Designing a minibinder against bacterial uridylate kinase

Target, uridylate kinase: MEKSSNKPLDVDEGLLLKLSGEVFIDKVVCEGILEELVLLSGKVRFSLLLGGGNHIRGAHSGRTGEARVFADRMGMIGTLLNGLWLESMLRDRGVNAVHMSAVPLEWIKAYDPVRARELFSEKRVLIFTGGTGLPYFSTDTSAVLRAVEIGAKRVLKGTNVKGVYAEDPKRNPRAQFFPELTYTEALARNLSIMDQTAFSLAREHDLVIQVFDVFHPENIFHILRGECIGTIVKRGEE

Starting binder, 69 residues: QFEEIAREVEEKLEDSGIDDKIRKAYMELFRQVEDFKKDNPDEDSEIMEDFFEFMMKRLEAEVKRFKKQ

Computed backbone of the complex, before any changes:
């Protein structure tokens, strides 16, 4: 057992991986993620929340009112396309994942927190799409909410950066990297881990947030082995 | 036009060999976008154009994948 701030991941702890829509553009990254999910199926409590901003990233910029609701709705539908693709690809590989949508549809199972919790406890791979089903909520907020609802204790935020830095490492190559932070430290340093709503909800429910580079999909395996990957945010010792 | 896009989507899905559940889900999503556009005729043509482009790229990838099986 490692004595540092990184404990080995308990296979019964339960994980939710939040994937941005950008992941679904890169075939190599997607294939790597699929390989990891096949290996994890039936062995750990693991779920995903998918983003859908592949082609609609600028849609929220400057938009308010009805334009914002329209853009948010299109983003939600985009997550459903990513979910259908992922479900299909996993099925081809013998993994019968359960895809649940917050947006009510005839041919995609509606999100049901009771059923989701049951399936999660059975170690079925779950795919969550449609965000919260409501405008104005970020995918980070959706991920935290789903994690709380299904009883996952750790939210893995898959990004394209190593983890959390004191400032943008592209602008300052000497920026301090944080392998660990408490919620209190992150707030005191005004670090942008998640939007404020998502971060507050995660803190309230004592979740562990782990920010890592998912564009190297083998990092998922390393995280599950308890290796120090990216940045871990958790409640500190008081 | 949306009618032309709808016809192209349906033709690609019918010829694809795609699983029936997944094919129907794609068609349902397309109908949802069409209905939402009808209800918001002046909204965000840029968003709609970007979304249909994304949808068509994903559909083409699925059709290609299934034909290789």
């Amino acid at each position: 057992m490692e004595k540092s701030s990184n404990k080995p991941l308990d296979v019964d702890e339960g994980l939710l991986l939040k994937l941005s829509g950008e992941v679904f553009i890169d075939k190599v990254v997607c294939e790597g993620i699929l390989e990891e999910l096949v290996l994890l199926s039936g062995k750990v409590r693991f779920s995903l929340l998918l983003g859908g901003g592949n082609h609609i990233r600028g849609a929220h910029s400057g938009r308010t009112g009805e334009a914002r609701v329209f853009a948010d709705r299109m983003g939600m539908i985009g997550t459903l396309l990513n979910g259908l693709w992922l479900e299909s690809m996993l099925r081809d590989r013998g993994v019968n994942a359960v895809h649940m949508s917050a947006v009510p549809l005839e041919w995609i199972k509606a999100y049901d927190p009771v059923r989701a919790r049951e399936l999660f406890s059975e170690k079925r791979v779950l795919i969550f799409t449609g965000g919260t089903g409501l405008p104005y909520f970020s995918t980070d907020t959706s991920a935290v909410l789903r994690a709380v609802e299904i009883g996952a204790k750790r939210v893995l935020k898959g990004t394209n950066v190593k983890g959390v830095y004191a400032e943008d490492p592209k602008r300052n190559p000497r920026a301090q990297f944080f392998p660990e932070l408490t919620y209190t430290e992150a707030l005191a340093r005004n670090l942008s881990i998640m939007d404020q709503t998502a971060f507050s909800l995660a803190r309230e429910h004592d979740l562990v947030i782990q920010v890592f580079d998912v564009f190297h999909p083998e990092n998922i395996f390393h995280i599950l082995r308890g290796e120090c990957i990216g940045t871990i945010v958790k409640r500190g010792e008081e | 036009q949306f009618e032309e896009i709808a016809r192209e989507v349906e033709e690609k899905l019918e010829d694809s060999g795609i699983d029936d559940k997944i094919r129907k889900a794609y068609m349902e999503l397309f109908r949802q976008v069409e209905d939402f556009k009808k209800d918001n005729p002046d909204e965000d043509s840029e968003i709609m154009e970007d979304f249909f482009e994304f949808m068509m790229k994903r559909l083409e990838a699925e059709v290609k994948r299934f034909k290789k099986q």

The site is a mostly helical surface of the target. A hydrophobic strip runs from F70 through M74, I77, L81 and L84 to W85, with S88, M89 and D92 beyond it. Target loops carrying N54 to I56 and L105 to I108 flank the strip. The binder lays its second and third helices along this surface, helix 2 beside the target's W107 and helix 3 beside its H55.

All structures and binding effects here are predictions, not experimental findings. Each round edits the working design, the best so far, beginning with the starting binder.

Round 1. Following E28I/Q32E/V33H/E43N, the complex shows impaired predicted binding. Beforehand, binder E28 hydrogen-bonds to the backbone of target E106 and W107, binder Q32 hydrogen-bonds to target R73, and binder V33 rests on target M74 and I77. Binder E43 lies against target F70. Isoleucine cannot make glutamate's hydrogen bonds, and histidine may be too polar for the strip, but the variant cannot be placed reliably, so the cause is uncertain. The edits are dropped.

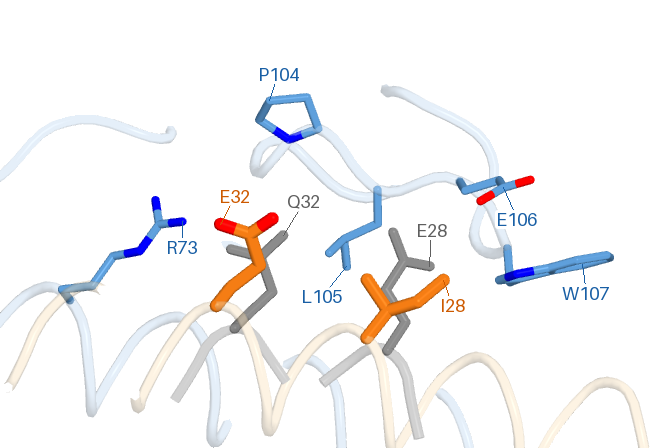
E28I/Q32E overlaid on the earlier pose near target R73 and P104 to W107, with old side chains gray, new ones orange and target residues blue. In every panel, a dashed line is a polar contact in that particular model; a bond that most other predictions lack is treated as absent in the text.

Round 2. E28Q/L29A is predicted to be roughly neutral for binding. Binder Q28 still touches target L105 and W107 but lacks the backbone hydrogen bonds. Binder L29 nestles among target I77, L80, L81 and L105, whereas alanine only grazes I77 and L81. The contacts do not explain why these losses cost so little. The working design stays as it is.

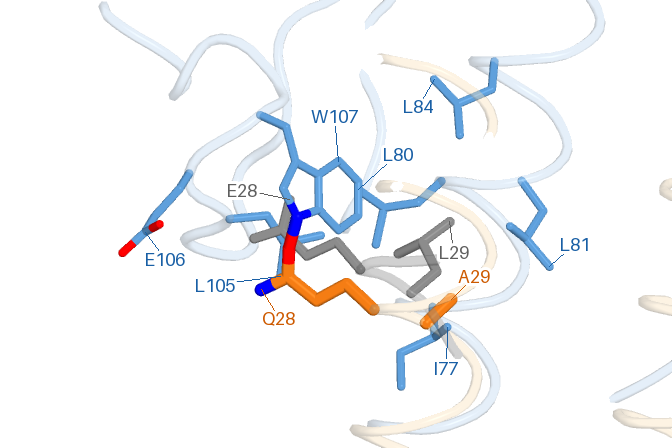
E28Q/L29A with target I77, L80, L81, L84 and L105 to W107.

Round 3. If E28I/R58L is engineered into this binder, the target is expected to find it a looser partner. Binder R58, on helix 3, hydrogen-bonds to target N82 and leans on W85. Both edits exchange a hydrogen-bonding side chain for a purely aliphatic one, which may loosen both helices together. No trustworthy pose emerges to test that idea, and neither edit is kept.

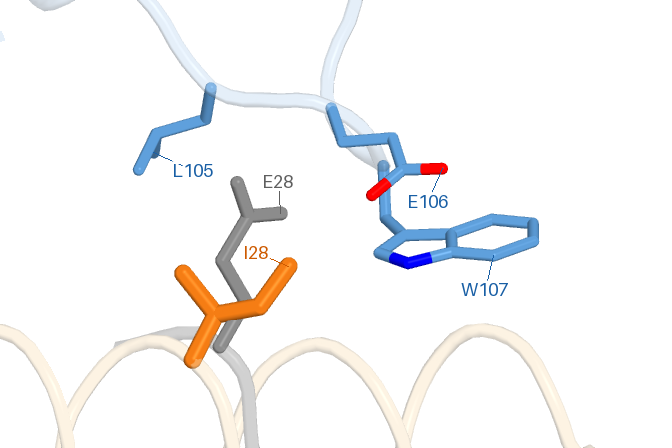
E28I overlaid on the earlier pose beside target L105, E106 and W107.

Round 4. Due to E43K/I47F/K57Y/R58T, the modelled interaction is undermined. Binder I47 fits among target R63, F70, A71 and M74, where phenylalanine may be too bulky. Threonine at 58 is probably too short to reach target N82 and W85. The other edits reverse a charge near target E66 and replace a lysine that just brushes target H55. With the variant's placement uncertain, no edit can be singled out, and all are discarded.

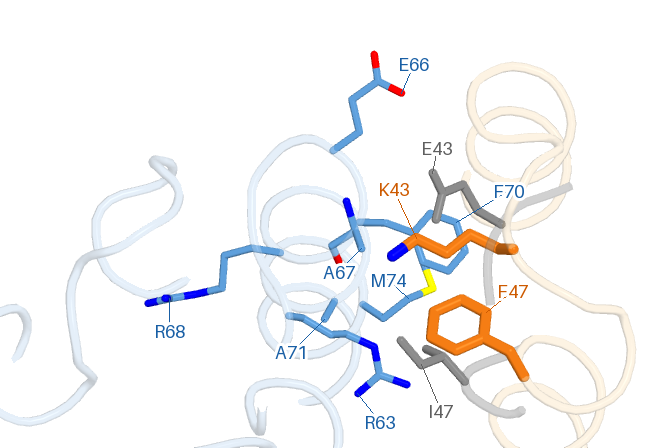
I47F/E43K overlaid on the earlier pose near target R63, E66, F70, A71 and M74.

Round 5. Here's the takeaway for M48Q/R65A: predicted binding deteriorates. Binder M48 touches target F70, while binder R65 hydrogen-bonds to target S88, lies against M89 and forms a salt bridge with D92. Glutamine is a more polar neighbor for an aromatic ring, and alanine has little reach, so either edit could be responsible. The variant settles into no dependable pose and is set aside.

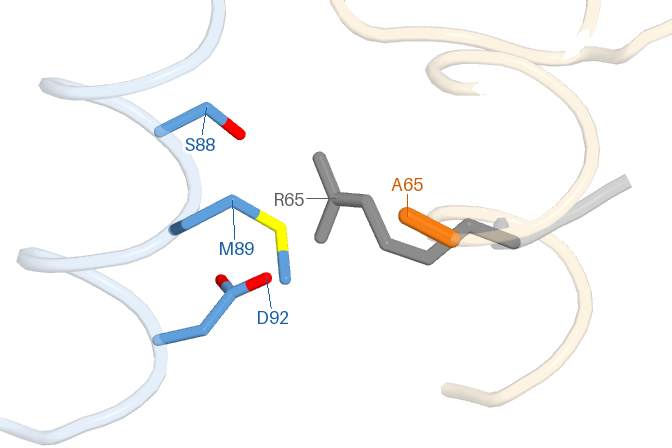
R65A with target S88, M89 and D92.

Round 6. Following L29F/E43V, the complex is computed to be about equally stable. The binder shifts, and its new F29 meets target M74 and I77, leaving L80, L81 and L105. Binder V43 loses hold of target F70, while binder K21 and I22 pick up target L84. Gains and losses appear to cancel, and the working design is unchanged.

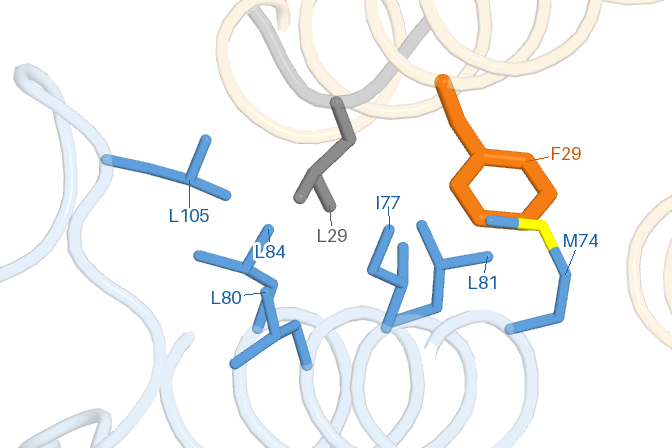
L29F among target M74, I77, L80, L81, L84 and L105.

Round 7. Following D39E/Q69R, the complex shows improved predicted binding. At the binder's C-terminus, the hydrogen bond from Q69 to target D92 becomes a salt bridge from R69. Binder position 39 makes no lasting contact before or after, and binder A25 gains contact with target W107. Charge pairing is the likeliest explanation, although neither edit is tested alone. Both enter the working design.

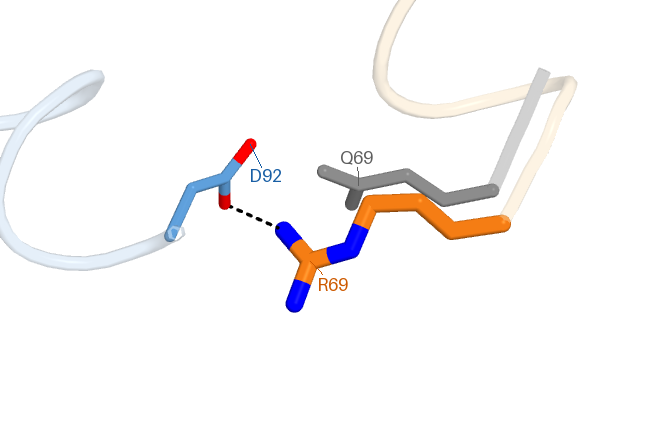
Q69R beside target D92.

Round 8. K24A/F51A/F54G/M55H is predicted to be strongly unfavorable for binding. Binder F51 covers target H55, M74, I77 and L81, binder F54 and M55 also converge on target L81, and binder K24 rests on target W107. The edits strip large nonpolar side chains from the middle of helix 3 and introduce glycine, which tends to destabilize helices. This plausibly dismantles the interface core, though there is no reliable structure to show it. None is retained.

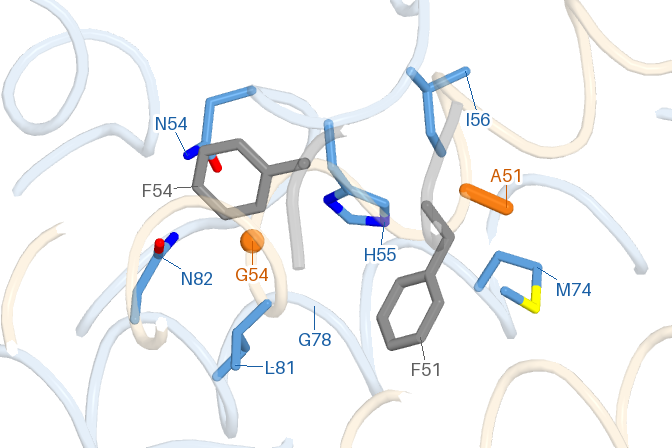
F51A/F54G overlaid on the earlier pose near target N54, H55, I56, M74 and L81.

Round 9. With K21V/F54Y built in, the binder is expected to be a looser partner for the target. Binder K21 only skims target W107, whereas binder F54 sits against target N54, H55 and L81. Tyrosine's hydroxyl may be hard to accommodate there, or valine, a poor helix former, may unsettle helix 2. The pose is too uncertain to decide, and the pair is dropped.

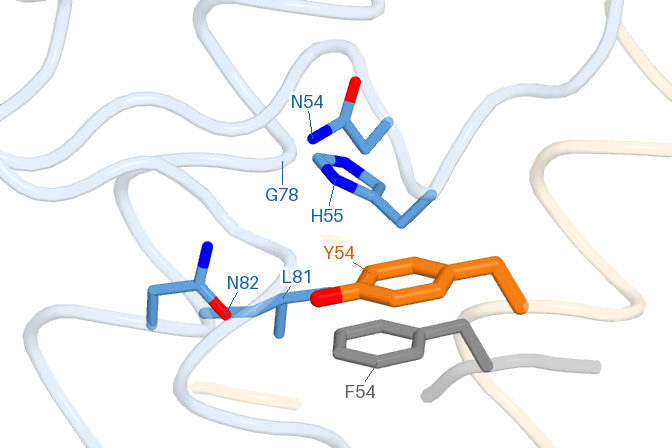
F54Y with target N54, H55, G78, L81 and N82.

Round 10. Due to R58Y, the predicted interaction is weakened. In the working design, binder R58 lies against target W85. Tyrosine could in principle also pack against tryptophan, but this variant has no convincing placement, so contacts cannot account for the result. The working design keeps its arginine in this round.

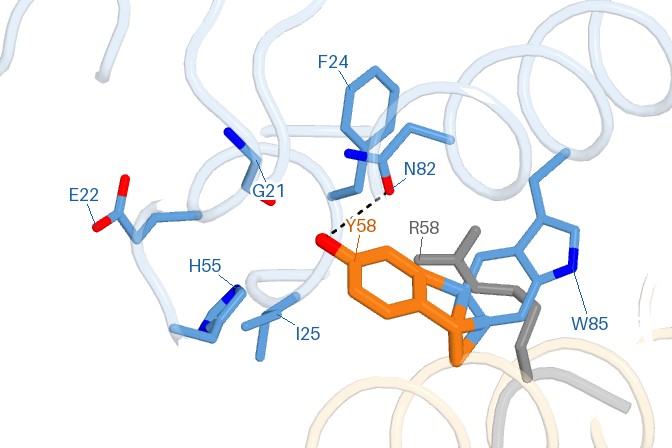
R58Y near target F24, I25, H55, N82 and W85.

Round 11. Here's the takeaway for Q32L/N40A/R58Y/K68D: predicted binding improves. Binder Y58 packs against target L81 and W85 and hydrogen-bonds to the L81 backbone. Binder position 32 trades target L105 for I77, a suitably nonpolar partner for leucine. Binder A40 stays on target F70, and binder position 68 remains out of steady contact. Since R58Y alone is unfavorable in the same background, at least one companion edit matters, though we cannot say which. All four are carried forward.

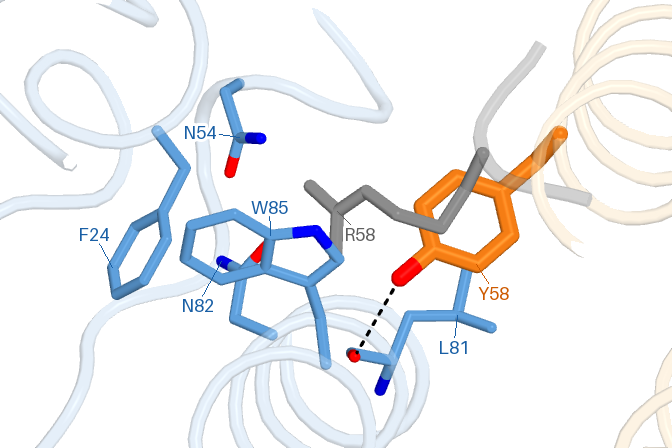
R58Y with target F24, N54, L81, N82 and W85.

Round 12. Following K24R/L29I/D44M/F51I, the modelled complex is less stable. Binder positions 24 and 29 keep their partners. Binder M44 touches target A67, F70 and A71 but forfeits aspartate's salt bridge with target R63. Binder I51 keeps target M74 and gains I56 while losing H55 and I77, and binder Y58 loses its hydrogen bond to the target backbone. The missing charge pair and aromatic ring are both plausible causes. The edits are not adopted.

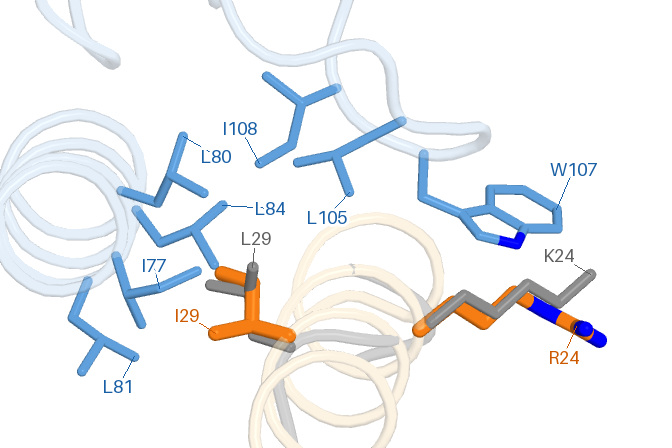
L29I/K24R with target L80, L81, L84, L105, W107 and I108.

Round 13. Following D19I/F66I, the complex shows severely impaired predicted binding. Binder D19, in the loop before helix 2, forms a salt bridge with target R91 that isoleucine cannot make. Binder F66 scarcely reaches target S88 and D92. These modest contacts hardly explain so large a drop, and the variant cannot be positioned with confidence. An effect on the binder's own fold is possible. Both edits are discarded.

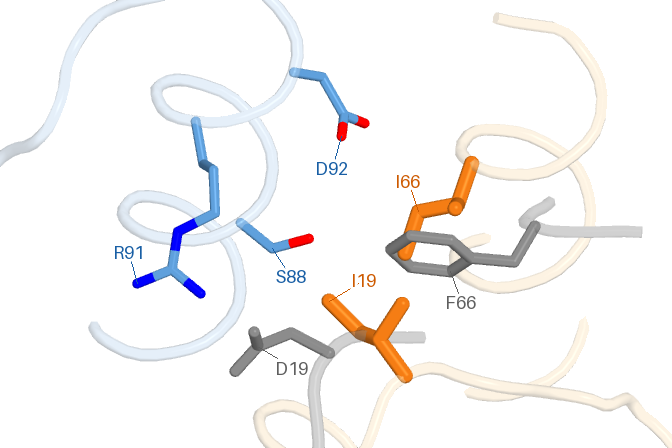
D19I/F66I overlaid on the earlier pose near target S88, R91 and D92.

Round 14. A25V/F51I is computed to be unfavorable for binding. Binder V25 keeps alanine's partners, target L84, W107 and I108, but nearby binder L29 loses target L81 and L84. Binder I51 retains target I77 and gives up H55 and M74. As in round 12, isoleucine seems unable to span the surface that phenylalanine covers, though valine may share the blame. The working design stands.

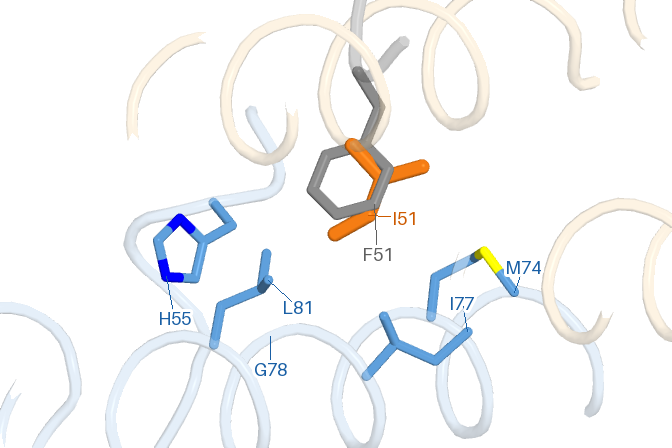
F51I with target H55, M74, I77, G78 and L81.

Round 15. If A25F is engineered into this binder, the target is predicted to find it a far looser partner. The ring reaches target L81 and L105 and keeps L84 and I108, but leaves W107. Its neighbors also lose contacts: binder Y26 with target L84, binder L29 with target L80, and binder E28 its hydrogen bond to the target W107 backbone. Bulk here probably keeps helix 2 from seating closely, which also fits the valine result. Alanine stays.

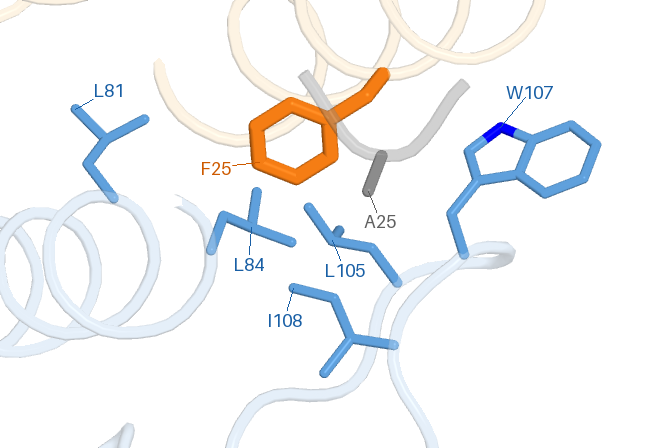
A25F among target L81, L84, L105, W107 and I108.

Round 16. Due to D15T/E43Y, the modelled interaction is reinforced. Binder E43 has no steady partner at this stage, whereas tyrosine reaches from the loop onto target F70. Binder I47 also gains target F70 and A71. Binder position 15, on helix 1, stays clear of the target. Better coverage of target F70 is the likely benefit, and it comes despite losing the salt bridge from binder D19 to target R91. Both edits join the working design.

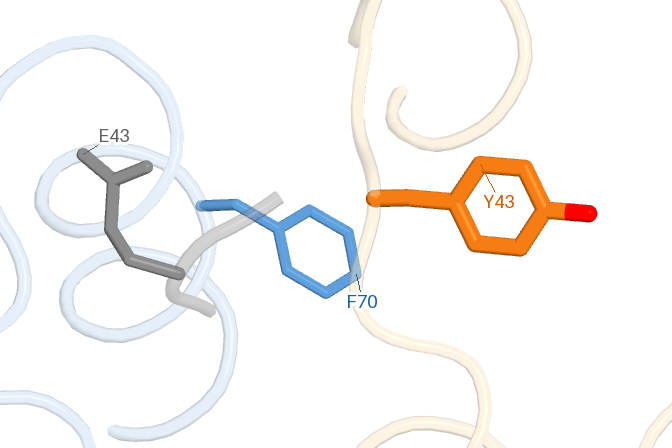
E43Y beside target F70, with the earlier binder overlaid on the variant's pose.

Round 17. Here's the takeaway for R65M: binding is predicted to improve. By now binder R65 merely touches target D92, without its original salt bridge. Methionine packs against target S88, M89 and D92, and binder R69 is available to pair with that aspartate. A long, flexible, nonpolar side chain seems to suit this spot, whereas the alanine of round 5 may be too short. The edit is kept.

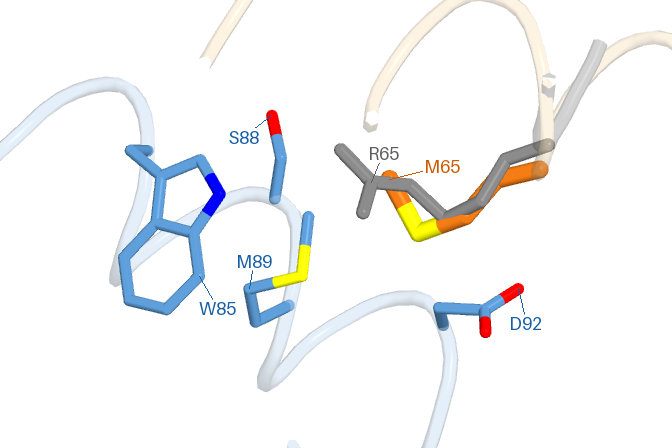
R65M with target W85, S88, M89 and D92.

The best design overall carries D15T/Q32L/D39E/N40A/E43Y/R58Y/R65M/K68D/Q69R. Its interface is modelled with confidence, and its predicted binding is far better than that of the starting binder.

Final binder: QFEEIAREVEEKLETSGIDDKIRKAYMELFRLVEDFKKEAPDYDSEIMEDFFEFMMKYLEAEVKMFKDR

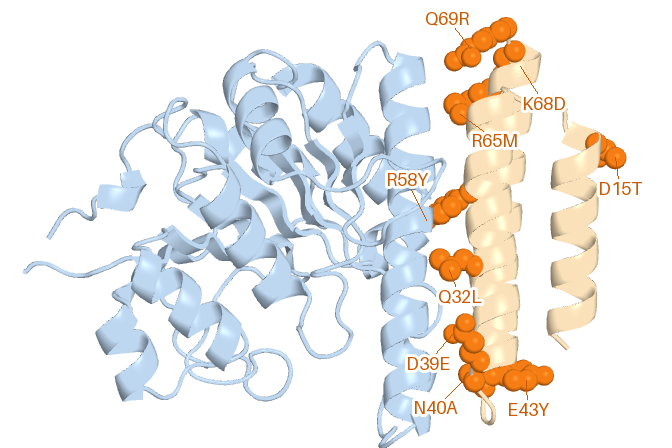
The whole final complex, with the target pale blue, the binder pale orange and side chains that differ from the start as orange spheres.

The predictions favor a binder that covers the target's hydrophobic strip with large nonpolar side chains. On helix 3, binder F51, F54 and M55 together cover target M74, I77, L81 and the H55 loop. Binder Y58 meets target L81 and W85 and, in the final model, hydrogen-bonds to N82, but it is favored only alongside its companion edits. Helix 2 does best with a small residue at 25, against target L84 and W107. Binder E28 hydrogen-bonds to the target's W107 loop, although round 2 suggests some tolerance at both 28 and 29.

At one end of the site, the favored design surrounds target F70 with binder F36, A40 and Y43, and pairs binder E39 with target R73. At the other, it has methionine at 65 against target M89 and a positive charge at 69 for target D92. The clearest thing to avoid is bulk at binder position 25. On the weaker evidence of combined edits, the predictions also discourage shrinking binder F51, replacing F54, using leucine or threonine at 58, and putting isoleucine at 28 or at 19 and 66 together.